# Side-chain swaps in a nanobody against a HicB-like antitoxin

The target was a bacterial protein containing a HicB-like antitoxin domain.

Target sequence: MHLTIEIEQEEDGRWLTEVPEIPGVMAYGKHREEAILKVQILTLRVLADKLEHGEVPFDVDTLFSVAAMGLN

Starting nanobody, numbered sequentially along the chain: EVQLVESGGGLVQAGGSLRLSCAASGFSLRYSAMGWYRQAPGKQRVVVASIFTFGIQFYPDSVKGRFTISRDNAKNTVYLQMNSLKPEDTAVYYCAKILSKRPETYHWGQGTQVTVSS

Folding the sequences together gives this model.
Amino acid sequence: MHLTIEIEQEEDGRWLTEVPEIPGVMAYGKHREEAILKVQILTLRVLADKLEHGEVPFDVDTLFSVAAMGLN
Amino acid sequence: EVQLVESGGGLVQAGGSLRLSCAASGFSLRYSAMGWYRQAPGKQRVVVASIFTFGIQFYPDSVKGRFTISRDNAKNTVYLQMNSLKPEDTAVYYCAKILSKRPETYHWGQGTQVTVSS
């Protein structure tokens, strides 16, 4: 699973980050690092919420492998 | 389905206050970017307040200090408190779920009329 963080600075000096693969995942920070961290945190929270409510995001199955031990 | 239902609009005298509500259904407000926009007759729809995660709020200079956006995650409702209203605030006010920088991606409510008389 590969997600893109797009980053730009607004005219008022705020940093905006966005993960375009997941609509609505956007965050602001005072600095680049803060905006990136916030959008990463938000992404994880949104993905968790989507999984909990049965909305399987594309590529979630690439994060995990299910190991069934003891099967022939 | 995403649904946004605005309420609280009406007629108010200049200098007065109104509180708009936007009841959201079909998604959780907790992780959503939300905004209030307005459209006066013959004008384009413009932002008057937005709220992002982590408590971040933005206002254009025309309303800064007079309008306050807030949300109640338990009620899944977004509010716009409008104080010191002016005749130029007269418009249809829309609630929006912000999905990107492009407004064509937003989900919109049906709008509520706010009329400020002198």

All structures here were modelled, and every effect on binding is a prediction rather than a measurement.

## F54Y

Phe54, in the binder's CDR2, rested against Lys38 and Ile41 of a target helix. The prediction for its swap to tyrosine: probably a worse binder.

The variant could not be placed reliably on the target. The added hydroxyl may have been costly to bury against isoleucine and the hydrocarbon stem of lysine. The starting sequence remained the working design.

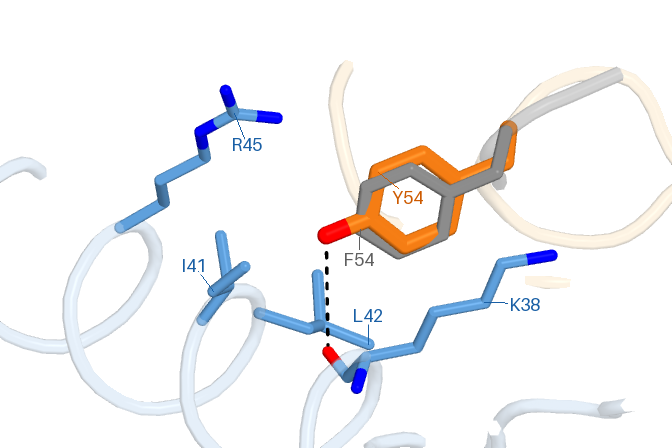
F54Y, with the old side chain in gray, the new one in orange, and target Lys38, Ile41, Leu42 and Arg45 in blue. Only one of the repeated predictions is pictured each time, with dashes for its possible hydrogen bonds; a bond that most other predictions lack is treated as absent in the text.

## F52E

Phe52, also in CDR2, lay across Met26 and Tyr28 of a target strand. The F52E variant was predicted to lose affinity for the target.

Its binding geometry was uncertain. Plausibly, glutamate gave up the ring's packing and, in this design, found nothing to repay the cost of stripping water from its charge.

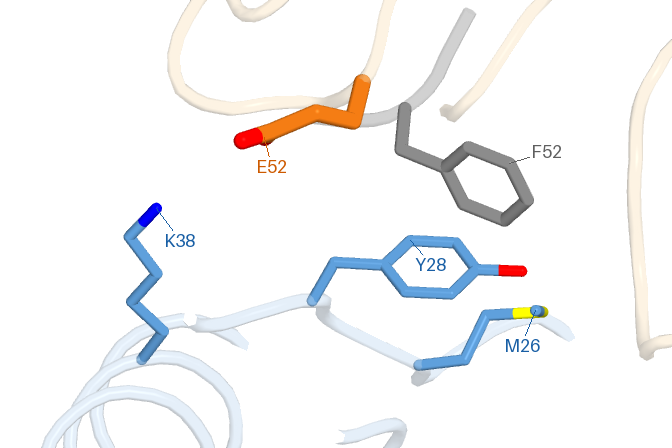
F52E beside target Met26, Tyr28 and Lys38.

## F52D

Aspartate, a shorter acid, replaced the same ring over target Met26 and Tyr28. When F52D was introduced, the modelled complex was weaker.

No dependable structure emerged, so it is only an inference that the rest of this interface could not make up for the missing ring. Phe52 was retained.

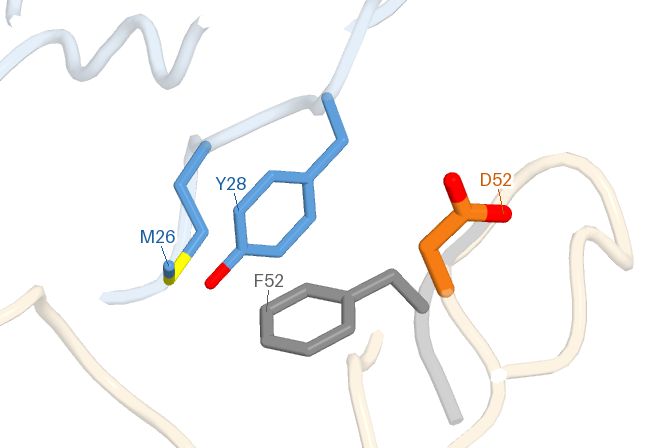
F52D beside target Met26 and Tyr28.

## K101R

Lys101 in CDR3 lay along the target's Glu8 and Leu16 and formed a salt bridge with Glu8. The K101R variant was expected to bind about as well as the working design.

Arginine kept those contacts and added salt bridges to target Glu6 and Glu18. Surface ion pairs compete with water, which may explain why the additions brought no clear benefit. Lysine stayed.

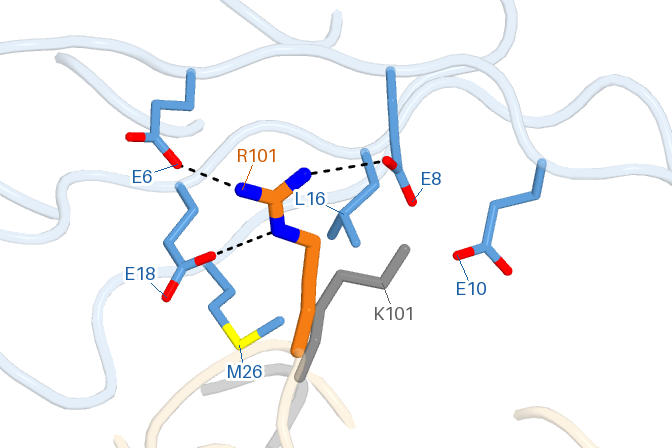
K101R among target Glu6, Glu8, Leu16 and Glu18.

## K101M

The K101M variant put methionine in place of the lysine that touched target Glu8 and Leu16. Against the working design, it was computed to be the weaker binder.

Its contacts could not be assigned with confidence. Methionine has roughly the reach of lysine without the charge, which suggests that the positive charge mattered on this acidic surface.

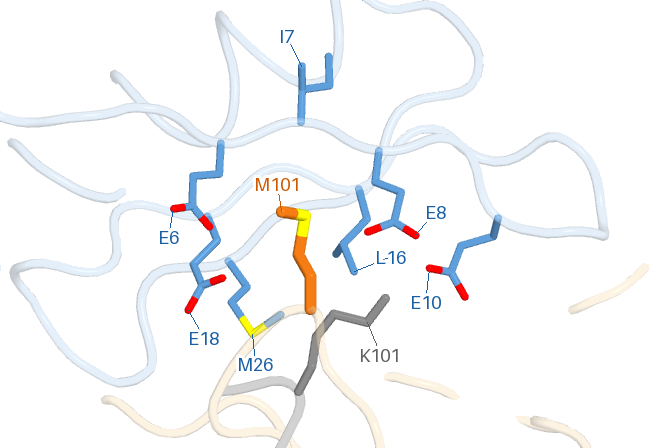
K101M with target Glu8, Glu10, Leu16 and Glu18.

## F54R

Arginine replaced the CDR2 phenylalanine that leaned on target Lys38 and Ile41. The forecast for F54R: probably a much worse binder.

The model gave no trustworthy arrangement. A positive charge near target Lys38 and Arg45 would likely be repelled, and both this swap and tyrosine brought polarity to a site that seemed to prefer a plain hydrophobic ring.

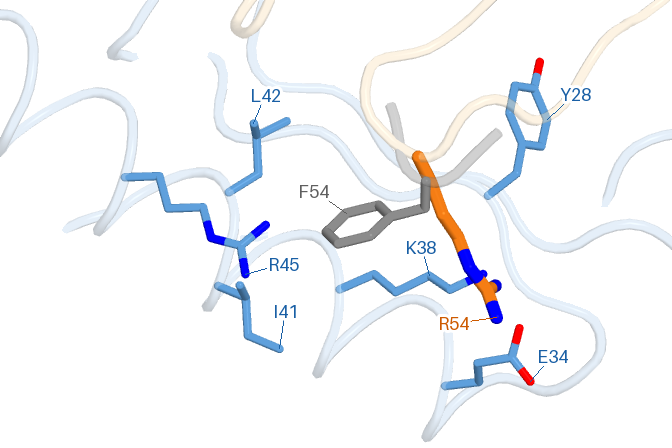
F54R laid onto the earlier design's pose, near target Lys38, Ile41, Leu42 and Arg45.

## S28T

The binder's Ser28, in CDR1, made no lasting contact with the target. The S28T variant was predicted to gain affinity.

Threonine formed a hydrogen bond with Asp49 on the target helix and also nestled against it. Its extra methyl group probably added contact surface and helped hold the hydroxyl in a useful orientation. S28T entered the working design.

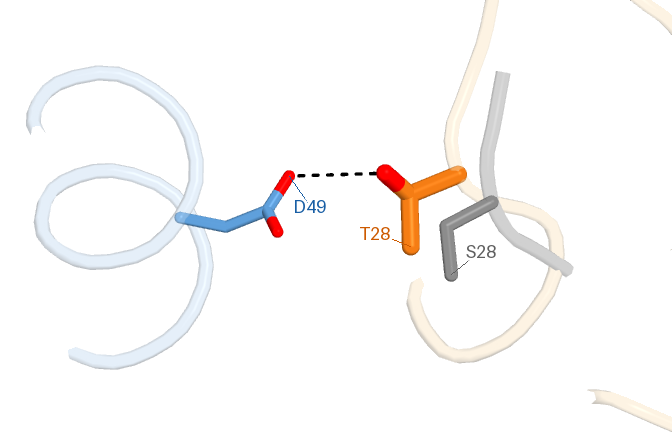
S28T beside target Asp49.

## K101V

Valine was tried in place of Lys101, the CDR3 partner of target Glu8 and Leu16. With K101V, the computed complex was far weaker than that of the working design.

No reliable binding mode was found. Valine lacks both the charge and the length shared by lysine and arginine, so it probably forfeited packing as well as the salt bridge.

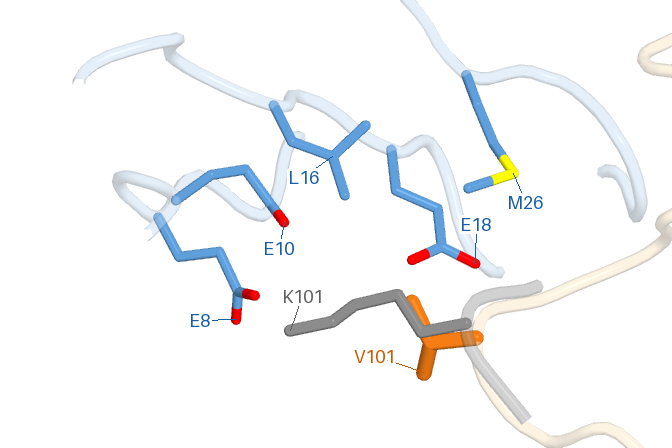
K101V laid onto the earlier design's pose, with target Glu8, Glu10, Leu16 and Glu18.

## Y31T

Tyr31 in CDR1 spread across Leu42, Arg45, Val46 and Asp49 of the target helix. The Y31T variant was expected to bind much less tightly than the working design.

Its placement remained unresolved. A small, branched threonine could hardly span successive helical turns as the ring had, making lost packing the likely cause.

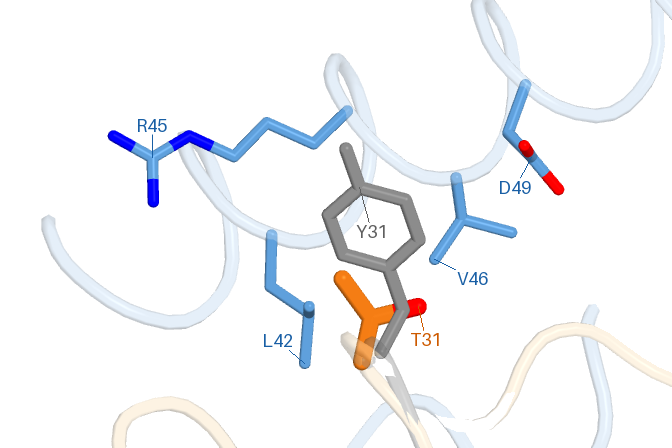
Y31T laid onto the earlier design's pose, against target Leu42, Arg45, Val46 and Asp49.

## P103R

Pro103 in CDR3 had no persistent partner on the target. Built from the working design, the P103R variant was predicted to be the stronger binder by a wide margin.

Arg103 formed a salt bridge with target Glu6. Elsewhere, binder Ser100 gained a hydrogen bond to target Glu18 and binder Ala33 met target Met26, while Lys101 of the binder let go of target Glu8. The new charge suited the acidic strands, and removing proline may also have let the loop settle differently. P103R was carried forward alongside S28T.

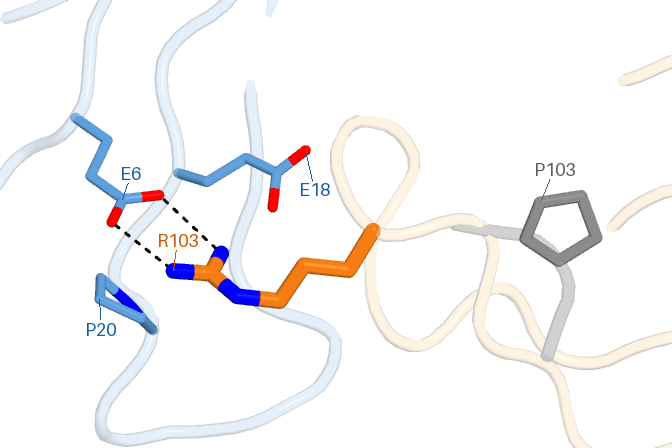
P103R, with the old binder laid onto the new pose, near target Glu6, Glu18 and Pro20.

## L99H

Leu99 in CDR3 touched Pro23 in a target loop, and its backbone was hydrogen bonded to that of target Gly24. The prediction for L99H: probably a far worse binder.

Histidine preserved both interactions, so the contacts did not explain the loss. A flat, polar ring may simply have matched the proline surface less well than leucine.

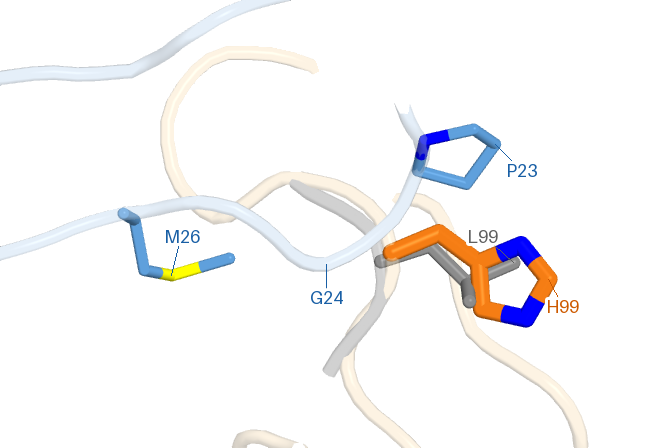
L99H beside target Pro23, Gly24 and Met26.

## F58Y

In the working design, Phe58 of CDR2 sat against target Arg14 and Tyr28. The F58Y variant was predicted to lose a great deal of affinity.

Tyrosine only grazed target Asp12 and Arg14, and the contact with Tyr28 disappeared. The hydroxyl's need for room or water may have drawn the ring out of its seat.

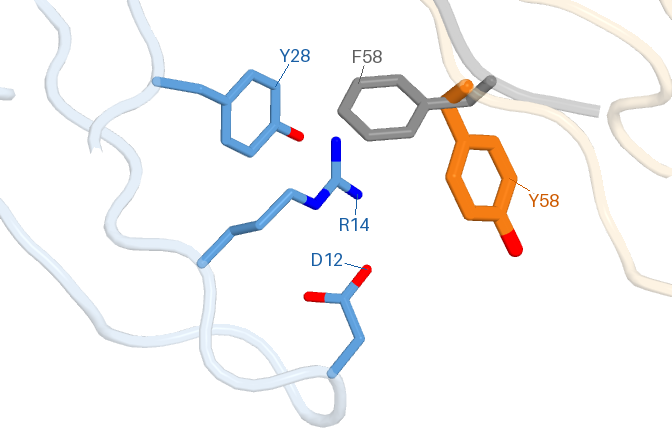
F58Y with target Asp12, Arg14 and Tyr28.

## L99F

Phenylalanine replaced the CDR3 leucine that met target Pro23 and Gly24. When L99F was introduced, the modelled complex was much weaker.

The backbone hydrogen bond survived, but packing against Pro23 was lost, and binder Phe54 parted from target Ile41. Hydrophobicity alone seemed insufficient here, and the larger ring may have shifted the binder on the target.

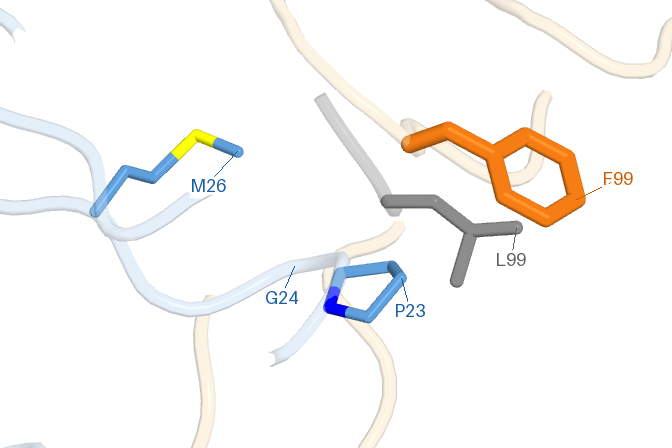
L99F beside target Pro23, Gly24 and Met26.

## A33V

Ala33 in CDR1 made contact with target Met26. The A33V variant was expected to bind less tightly than the working design.

Valine reached both Gly24 and Met26 of the target, but binder Ile56 lost touch with target Tyr28. The extra bulk may have acted as a wedge, gaining a local contact at the expense of the wider fit. Alanine stayed.

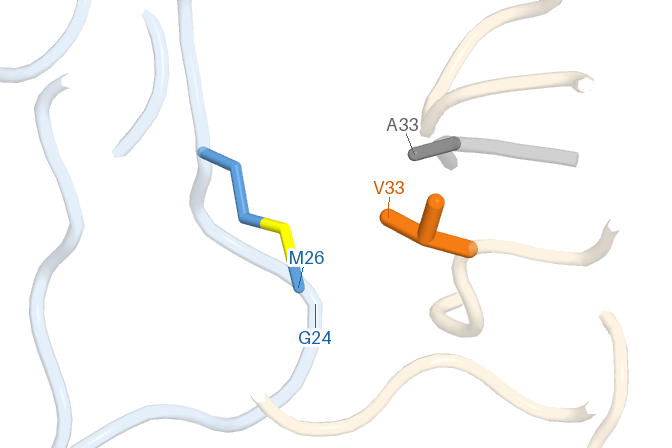
A33V against target Gly24 and Met26.

## F52D with S28T/P103R in place

F52D was built again, now from a working design carrying S28T/P103R, in which Phe52 still covered target Met26 and Tyr28. It was computed to be neither clearly stronger nor clearly weaker.

Asp52 touched target Tyr28 and formed a hydrogen bond to its backbone. Binder Phe54 gained contacts with target Ala27 and Leu42, as did binder Lys101 with target Met26. The same swap had been unfavorable earlier, so the better anchored interface may have been able to adjust and offset the missing ring. The working design kept Phe52.

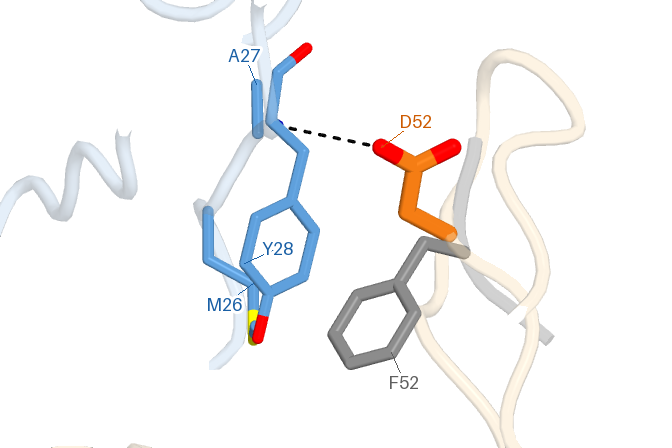
F52D beside target Met26, Ala27 and Tyr28.

## L99I

Leu99, the binder's contact with target Pro23 and Gly24, was exchanged for its isomer. The forecast for L99I: probably a much worse binder.

Isoleucine held the backbone hydrogen bond but lost Pro23. In CDR1, Thr28 lost its hydrogen bond to target Asp49, and Tyr31 slipped off target Leu42 and Arg45. Binder Arg30 paired with Asp49 instead and binder Phe54 picked up Leu42 and Arg45, apparently without compensating. Branching next to the backbone may have tilted the whole binder. Together with histidine and phenylalanine, this pointed to a need for leucine's particular shape.

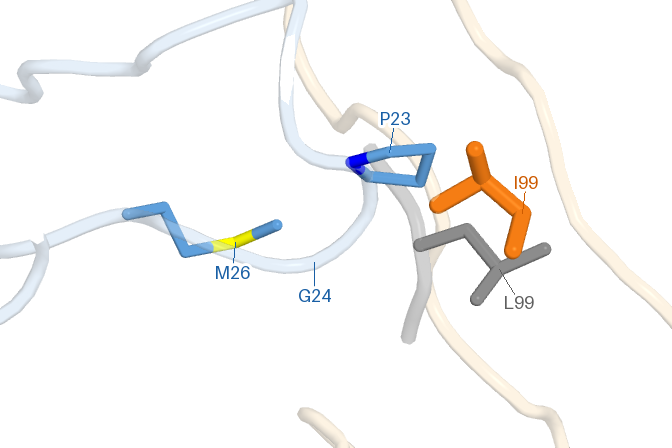
L99I beside target Pro23, Gly24 and Met26.

## T28K

The binder's Thr28 lay against target Asp49 and shared a hydrogen bond with it. The T28K variant was predicted to lose affinity sharply.

Lysine reached instead to target Glu55 and formed a salt bridge. Binder Arg30 engaged target Asp49 and His53, but binder Tyr31 gave up target Leu42 and Arg45 while gaining Lys50, and binder Phe54 left target Lys38. The new ion pairs seemed to draw CDR1 along the helix at the cost of more valuable aromatic packing. Threonine was retained.

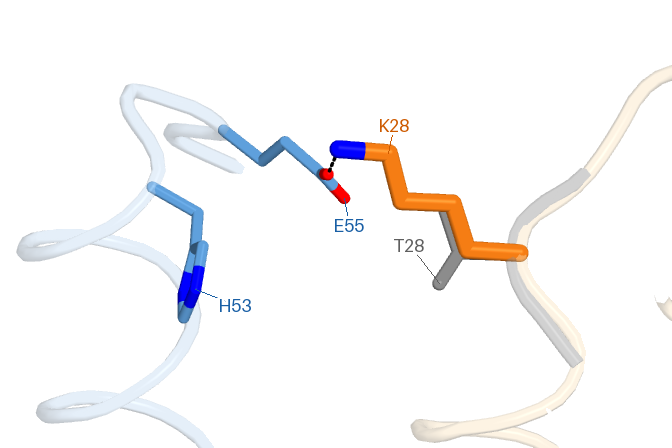
T28K, with the old binder laid onto the new pose, near target His53 and Glu55.

## I56S

Ile56 in CDR2 rested on target Tyr28. When I56S was introduced, the predicted complex was tighter.

Serine kept that contact and added a hydrogen bond to target Arg14. Binder Phe54 extended onto target Ala27 and Leu42, although binder Ala33 lost target Met26. A small polar residue probably suited the neighboring arginine and left CDR2 room to settle. I56S joined the working design.

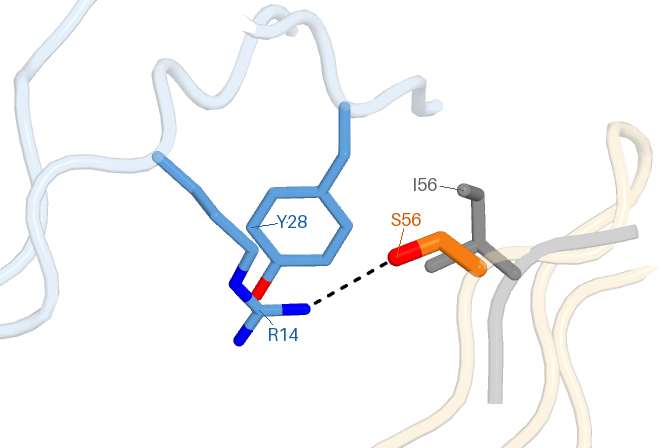
I56S with target Arg14 and Tyr28.

## What the target wants from a binder

The best design overall carried S28T/I56S/P103R. Its interface was modelled with confidence, and it was predicted to bind far better than the starting nanobody.

Final sequence: EVQLVESGGGLVQAGGSLRLSCAASGFTLRYSAMGWYRQAPGKQRVVVASIFTFGSQFYPDSVKGRFTISRDNAKNTVYLQMNSLKPEDTAVYYCAKILSKRRETYHWGQGTQVTVSS

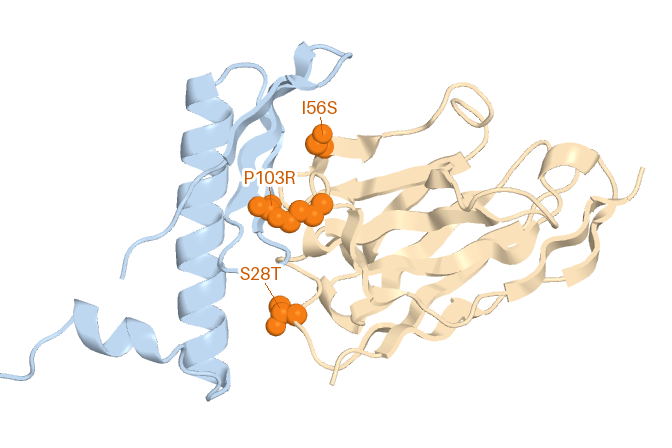
The whole final complex, with the target in pale blue, the binder in pale orange and the S28T/I56S/P103R side chains as orange spheres.

Along the target helix, the predictions favored aromatic packing from binder Tyr31 and Phe54, with Thr28 supplying a short polar link to target Asp49. Around target Arg14, Met26 and Tyr28, they favored an unsubstituted ring at binder position 58, a small hydrogen-bonding residue at 56 and little bulk at 33. Phenylalanine served at 52, where aspartate was tolerated only after other positions had improved.

In CDR3, the predictions favored leucine at 99 against target Pro23, followed by long, positive side chains facing the acidic strands. In the final model, binder Lys101 paired with target Glu10 despite the nearby like charge of target Arg14. Binder Arg102 paired with target Glu6 and Glu8, and binder Arg103 with target Glu6 and Glu18.

The predictions argued against adding polarity at binder positions 54 or 58, shrinking 31, reshaping 99, neutralizing 101 or placing a long cation at 28. Extra salt bridges did not guarantee better predicted binding, particularly when they came with a loss of aromatic packing on the helix.